Side-chain changes in a minibinder against a DUF3662 domain-containing protein

The target was a bacterial DUF3662 domain-containing protein, and the sequence used may represent just one domain of it.

Target sequence: MPLQVHHRNPRLERWEERLLQMFERIDGILEERYAGRFRLKPSRPPHGAGVTRDADGLFDLGVSFSAGITSEHGPGYVFQIRIATGDPVPEEVRQQIEDEVVALLNQEMPRYFPGLNLRLAKEGHAFRIYGDLSLDTDLPPDLA

The starting design was a helical minibinder of 80 residues: GKTVKQLIDDLEREFERDIDYFDRTTREVIRNEIASLREAVRRGKSQRDIVRGLIGVYERHLPNPDAAIAASEEFLRANP

A model of the two together, with the target as the first chain:
Amino acid sequence: MPLQVHHRNPRLERWEERLLQMFERIDGILEERYAGRFRLKPSRPPHGAGVTRDADGLFDLGVSFSAGITSEHGPGYVFQIRIATGDPVPEEVRQQIEDEVVALLNQEMPRYFPGLNLRLAKEGHAFRIYGDLSLDTDLPPDLA
Amino acid sequence: GKTVKQLIDDLEREFERDIDYFDRTTREVIRNEIASLREAVRRGKSQRDIVRGLIGVYERHLPNPDAAIAASEEFLRANP
Repeated sequence: MPLQVHHRNPRLERWEERLLQMFERIDGILEERYAGRFRLKPSRPPHGAGVTRDADGLFDLGVSFSAGITSEHGPGYVFQIRIATGDPVPEEVRQQIEDEVVALLNQEMPRYFPGLNLRLAKEGHAFRIYGDLSLDTDLPPDLA
Repeated sequence: GKTVKQLIDDLEREFERDIDYFDRTTREVIRNEIASLREAVRRGKSQRDIVRGLIGVYERHLPNPDAAIAASEEFLRANP
């Protein structure tokens, strides 16, 4: 019997690919804004495939699906803002980075997901993108 | 048939068996999802809702979900 791989919905895969493209764009903007401000950790990258070892630069904005079983917002995509530096990051700088990520997401989500009512909420140390995650909406051509 | 607790334990066992498949963010999310499923059991949430949530974790994250989804759907059929 060959490996029983779950065949994901191709529309979901395109949706998630577009989400990753949006996060890559935001990461690129932040990398430019903060270029040279902090030293990267010397132990990058880790060697495991499919782990965050391949995140280049200062910011790791890894995003993944959460069913949200105990979240008041339900299913969504969660991420944390991780800064890959051994330097101390002052709280005011961390807050500034968070505010910039939130602003960029609010700017970019309508571009990448037009016609979807996506919302953003902070949940502890993470953020959730939630709302209309419908696969029935036609997405525009690749923006990148 | 299996209980809801056993289905959650099976999910955790499969997750740990396949740990190298997942990146760091996804590992953290799945661990939080398993904890949330167990919390939902403690809160007395609907067994059907918990099992639907468990199926969602398999569908979205695990590489070989079909047998586990089938077992979970059998639970739903037997517990309408």

The site on the target was built around the strand residues Ser64, Phe65, Ser66, Tyr77 and Val78. Loops contributed the stretch from Ala67 to Thr70 and the charged residues Arg8, Asp54, Asp60 and Arg82, while a helix supplied Leu12 and Glu16. The binder faced this surface mainly with its second and third helices.

All structures and effects came from a model that predicted and rated the interface, and none was measured. Each round made one change to the incumbent, meaning the best design up to that point, and was compared with it.

1. R60H changed an arginine in the binder's third helix that lay against target Leu12 and Phe65, formed a salt bridge with Glu16 and hydrogen-bonded to Tyr77. The variant ranked higher and became the incumbent. In a shifted pose, His60 kept the packing on Leu12 and Phe65, gave up the links to Glu16 and Tyr77, and hydrogen-bonded through its backbone to target Arg8. A compact ring may have seated the helix well enough to outweigh the lost salt bridge.

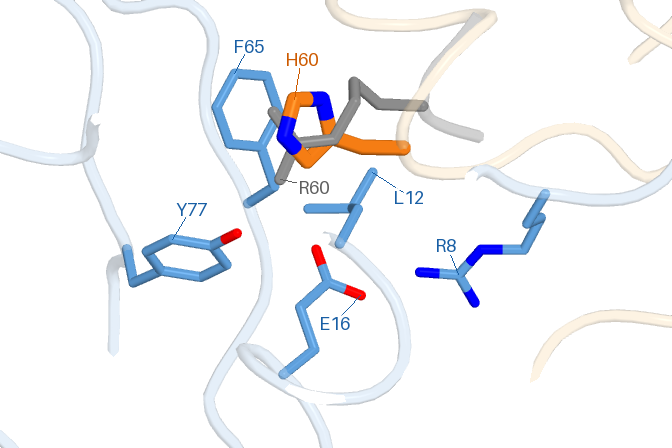
R60H is shown with the old side chain in gray, the new one in orange, and target Arg8, Leu12, Glu16, Phe65 and Tyr77 in blue. Each close-up shows one of several predicted models, with close polar atoms joined by dashes; a bond that most other predictions lack is treated as absent in the text.

2. H60N replaced that histidine, which rested on target Leu12 and Phe65, with a small amide. It scored far below the incumbent, and His60 stayed. The binder could no longer be placed reliably, so there were no new contacts to interpret. Asparagine can mimic some hydrogen bonds of histidine, but it probably offered too little surface to these hydrophobic neighbours.

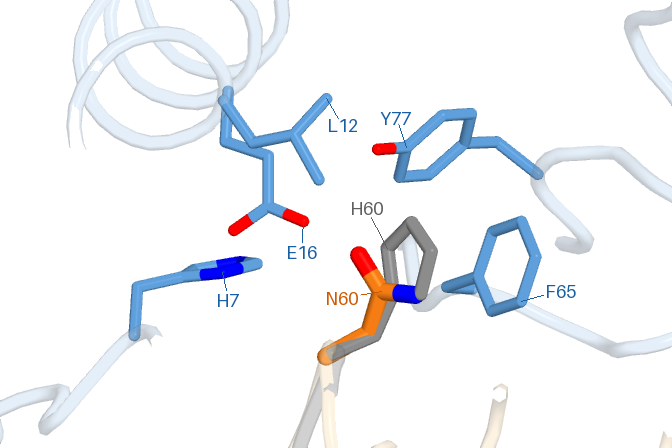
H60N is shown with target His7, Leu12, Glu16, Phe65 and Tyr77.

3. H61F altered the next binder residue, a histidine that packed against target Phe65 and hydrogen-bonded to its backbone. The change was predicted to be severely damaging and was dropped. Phe61 still touched Phe65, but the hydrogen bond was gone, the pose moved, and binder Arg24 lost its salt bridge to target Asp60. A phenyl ring has no polar atoms, which suggests that a histidine nitrogen had helped hold the binder in register with the strand.

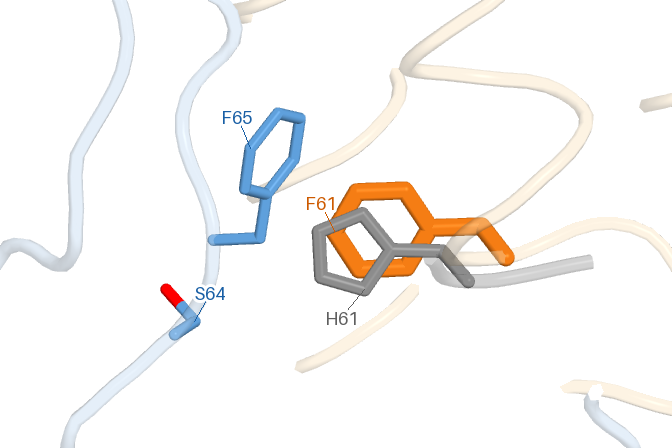
H61F appears beside target Ser64 and Phe65.

4. G53Q added a side chain in the binder's third helix, where glycine had only grazed target Ala67. The variant ranked far lower and was set aside. No dependable binding pose emerged. Glycine lets a helix approach another surface very closely, so glutamine may simply have had no room.

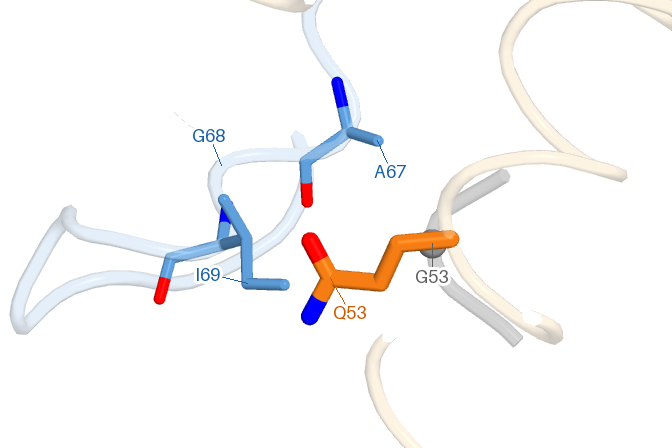
G53Q is drawn with target Ala67, Gly68 and Ile69.

5. D23H removed a negative charge from a binder loop, where it sat near the similarly charged target Asp54. The change was predicted to be tolerated, with no gain, and the incumbent stood. His23 found no lasting partner. The pose shifted, and binder Arg24 moved away from target Asp60 and Arg82, while binder Thr25 left Gly62. Any relief from repulsion may have been offset by the lost salt bridge and packing.

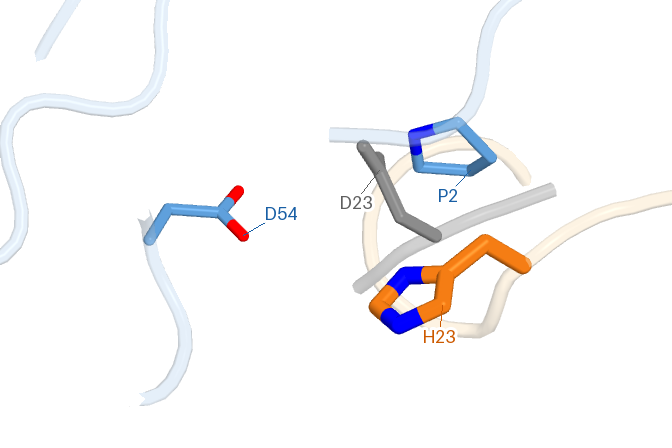
D23H is shown with target Pro2 and Asp54.

6. H60W put a larger aromatic group in place of the binder histidine lying on target Leu12 and Phe65. It underperformed heavily in silico and was discarded. The prediction gave no trustworthy arrangement of the complex. Aromatic character alone was evidently insufficient, and the indole may have been too broad for a space that accepted histidine or a flexible arginine.

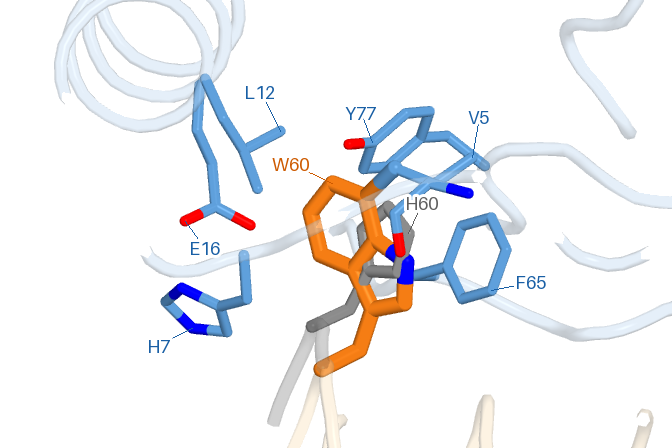
H60W appears among target Val5, His7, Leu12, Glu16, Phe65 and Tyr77.

7. H60A cut the same histidine back to a methyl group, removing the ring that met target Leu12 and Phe65. This variant scored far below the incumbent, which was retained. Its placement was uncertain. Taken together, the variants suggest that position 60 needed enough reach to cover these residues, which alanine and asparagine lacked, without the rigid bulk of tryptophan.

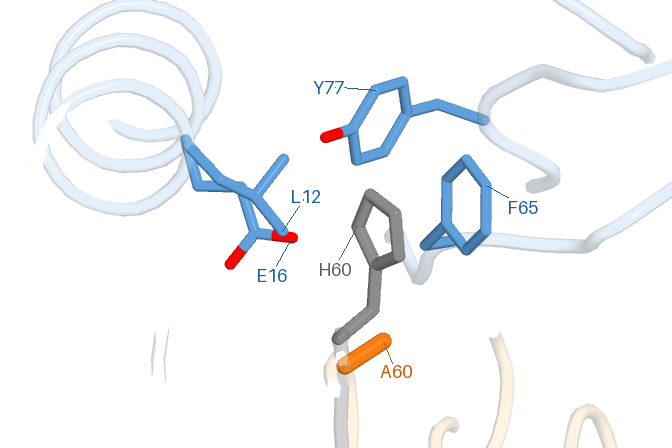
H60A is drawn with target Leu12, Glu16, Phe65 and Tyr77.

8. A40Y enlarged an alanine in the binder's second helix that made only glancing contact with target Ile69. It ranked lower and was not kept. Yet Tyr40 packed against Ile69 and Thr70 and hydrogen-bonded to the Ile69 backbone, while binder Glu33 and Ser36 also gained contact with Ile69. These contacts did not explain the decline, a reminder that a busier interface need not rank higher.

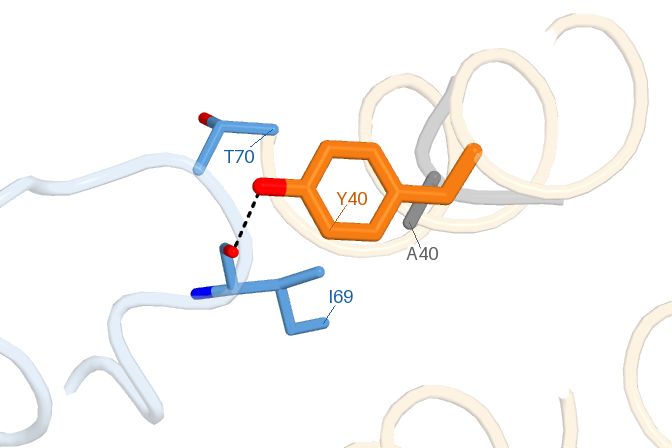
A40Y is shown beside target Ile69 and Thr70.

9. E33Q neutralized a glutamate in the binder's second helix that lay against target Ser66 and Ala67, hydrogen-bonding to the serine and to the alanine backbone. The change was predicted to be highly damaging, so Glu33 remained. No reliable pose was found. Glutamine has nearly the same shape but trades an acceptor oxygen for a donor group, so the target's hydroxyl and backbone NH probably favored the charged carboxylate.

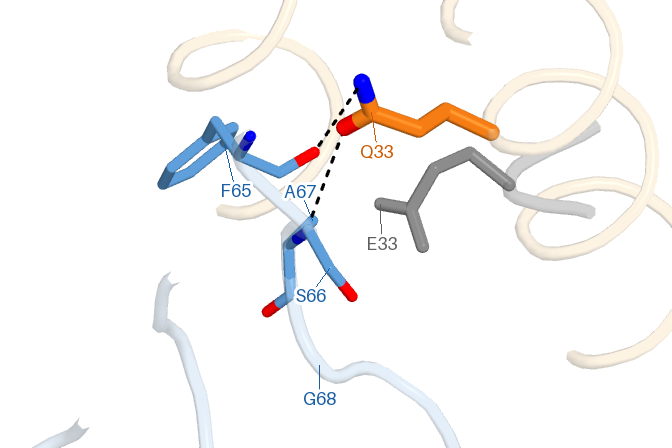
E33Q appears with target Phe65, Ser66, Ala67 and Gly68.

10. I50E introduced a charge in the binder's third helix, at an isoleucine that brushed target Ile69. The variant ranked about level with the incumbent and did not replace it. Glu50 made no persistent contact, and binder Val29 lost its packing on target Ser64. Position 50 was probably peripheral enough for a carboxylate to point into solvent.

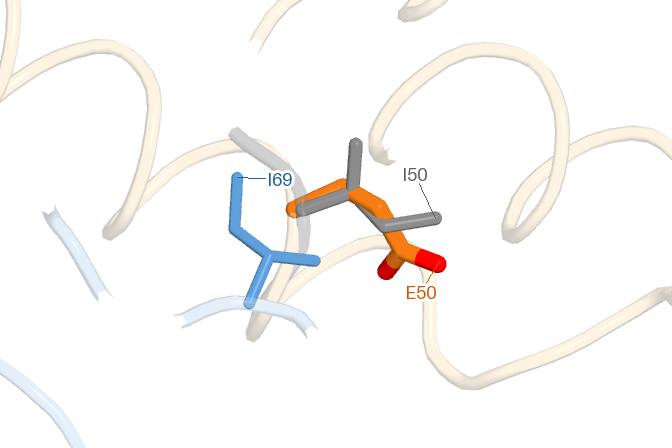
I50E is drawn with target Ile69.

11. E33K reversed the charge of the binder glutamate that hydrogen-bonded to target Ser66 and the Ala67 backbone. It ranked far lower and was rejected. The model could not settle on a convincing complex. The ammonium group of lysine cannot accept hydrogen bonds, so this result, like that for glutamine, was consistent with a need for a strong acceptor.

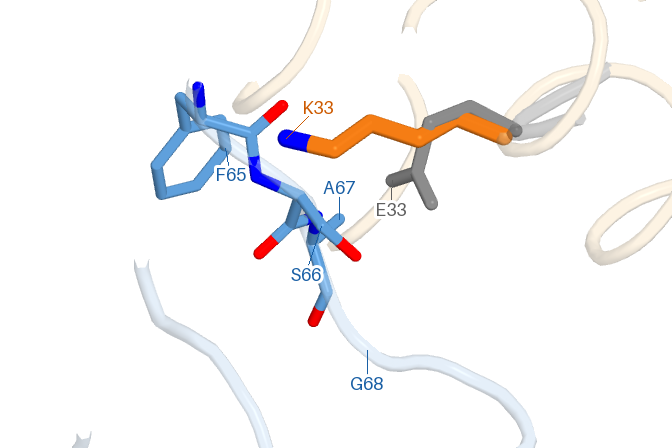
E33K is laid onto the earlier design's pose, with target Phe65, Ser66, Ala67 and Gly68.

12. L37F exchanged a leucine in the binder's second helix, which packed against target Ile69, for an aromatic residue. The variant outperformed the incumbent by a wide margin in silico and took its place, carrying R60H+L37F forward. Phe37 packed against the same Ile69 and acquired no new partner. The gain may therefore have come from a better fit, with the broad ring covering the branched hydrophobic side chain more fully.

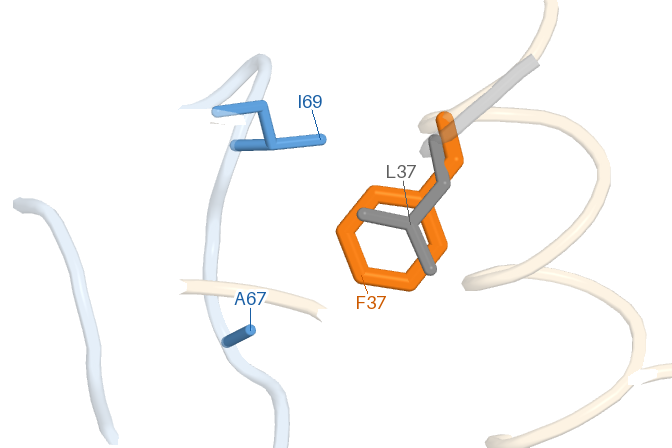
L37F is shown with target Ala67 and Ile69.

13. E28D shortened an acidic side chain in the binder's second helix that formed a salt bridge with target Arg82. The change was predicted to be tolerated but was not adopted. Asp28 preserved the bridge, and binder His60 gained a hydrogen bond to target Glu16 without evident benefit. The long, flexible arginine could presumably reach either acid.

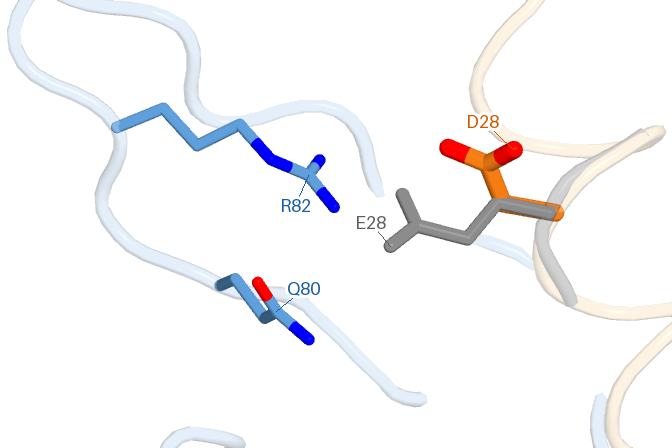
E28D appears beside target Gln80 and Arg82.

14. E59D shortened a glutamate in the binder's third helix that scarcely reached target Arg8 and Leu12. The ranking was essentially unchanged, and the incumbent stayed. Asp59 remained just as marginal to both residues, suggesting that side-chain length mattered little at this edge of the site.

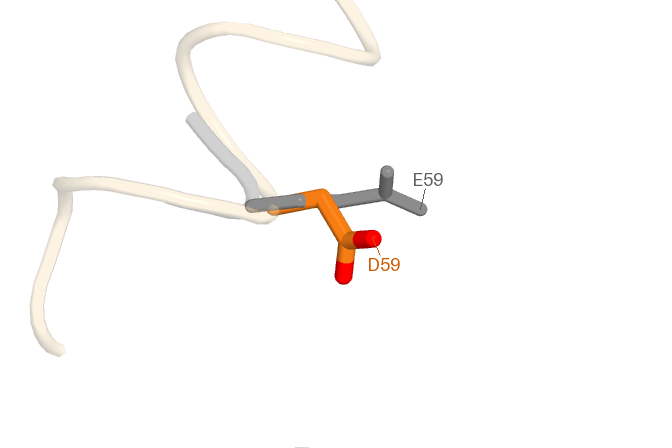
E59D is shown with no target residue near enough to be drawn.

15. R24K swapped one basic residue for another in the binder's second helix, where arginine paired with target Asp60 and sat near the positive Arg82. It scored about the same as the incumbent and was not carried forward. Lys24 lost the salt bridge and stayed near Arg82, while binder Tyr21 picked up contact with target Val5. The bridge probably contributed little, although the new packing could have masked a cost.

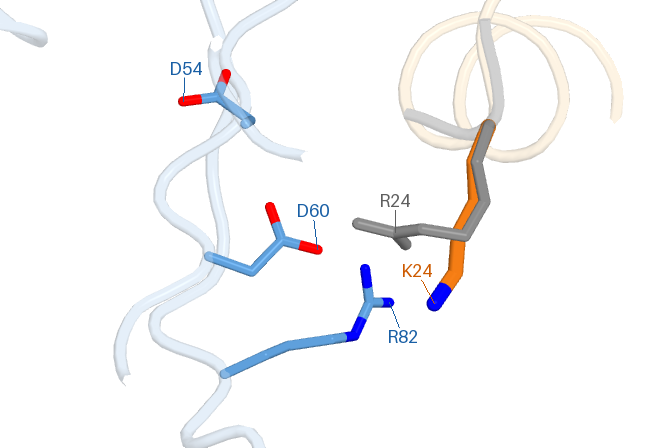
R24K is drawn with target Asp54, Asp60 and Arg82.

16. E33Y placed an aromatic side chain where the binder's glutamate packed against and hydrogen-bonded to target Ser66 and Ala67. It underperformed greatly in silico, leaving the incumbent in place. No credible pose resulted. With an amide, an amine and a phenol all faring poorly, the simplest inference was that this spot favored the charge and acceptor geometry of a carboxylate.

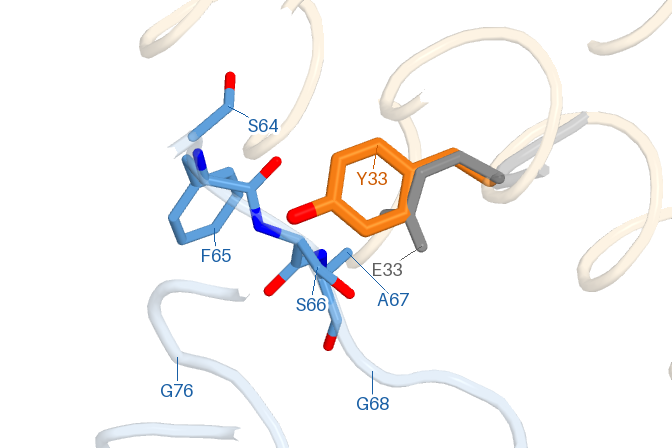
E33Y is laid onto the earlier design's pose, with target Ser64 through Gly68 and Gly76.

17. T26Y replaced a threonine in the binder's second helix that hydrogen-bonded to target Ser64. The variant scored far below the incumbent and was dropped. Tyr26 lay against Ser64 without the hydrogen bond. Binder Arg24 parted from target Asp60 and Arg82, and binder Thr25 from Gly62, although Phe37 gained contact with target Ala67. The large ring likely carried its hydroxyl too far out and pushed this end of the helix away.

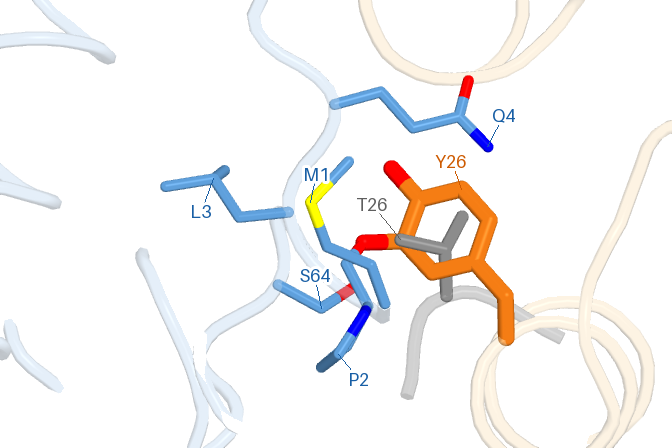
T26Y appears with target Met1, Pro2, Leu3, Gln4 and Ser64.

18. K45T put a short, branched residue in a binder loop, where lysine had lightly touched target Ile69. The change was predicted to be neutral, and the incumbent was kept. Thr45 packed against Ile69, and binder Tyr21 gained contact with target Val5. These additions at the rim were apparently too minor to matter.

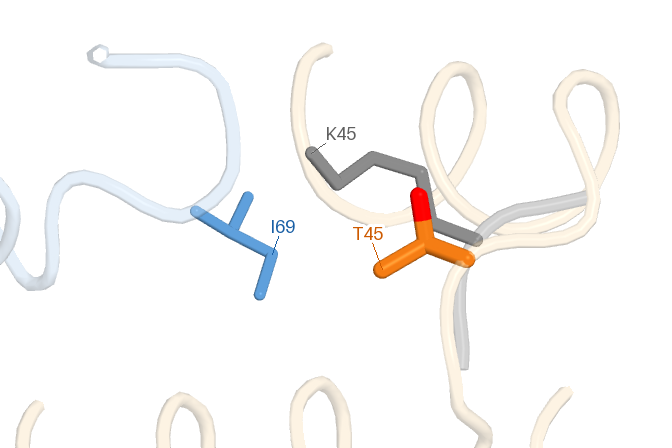
K45T is shown beside target Ile69.

19. Y21F removed the hydroxyl from a tyrosine in the binder's first helix that rested against target Gln4. It ranked alongside the incumbent and did not displace it. Phe21 had no consistent target contact, and binder Thr25 lost its packing on target Val63. Both lost contacts therefore seemed dispensable.

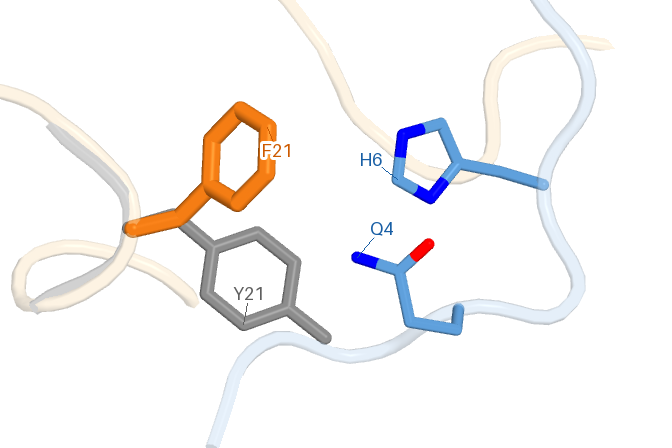
Y21F is drawn with target Gln4 and His6.

The best design overall was R60H+L37F, which ranked far above the start and had a confidently predicted interface.

Final sequence: GKTVKQLIDDLEREFERDIDYFDRTTREVIRNEIASFREAVRRGKSQRDIVRGLIGVYEHHLPNPDAAIAASEEFLRANP

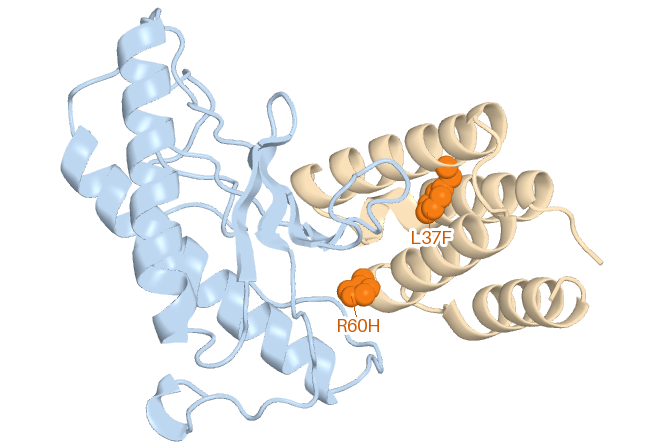
The whole final complex is shown with the target in pale blue, the binder in pale orange, and the side chains changed by R60H+L37F as orange spheres.

Against this target, the predictions favored precise polar contacts along the stretch from Ser64 to Ala67. On the binder, that meant a carboxylate at position 33 for target Ser66 and the Ala67 backbone, a histidine at 61 for the Phe65 backbone, and a small hydroxyl-bearing residue at 26 for Ser64. Binder Val29 also packed against this stretch, though it was never varied.

Around those contacts, the predictions favored rings of suitable size: phenylalanine at binder position 37 against target Ile69, and histidine at 60 against Leu12 and Phe65. They also favored keeping binder Gly53 and Ala40 small. Either acid served at position 28 opposite target Arg82, and binder positions 21, 23, 24, 45, 50 and 59 each tolerated the one alternative tried.

The changes to avoid, by these predictions, were removing the carboxylate at binder position 33, trading the hydrogen bonds at 26 or 61 for aromatic packing, placing a small residue or tryptophan at 60, and adding bulk at 40 or 53, next to the target loop running from Ala67 to Thr70.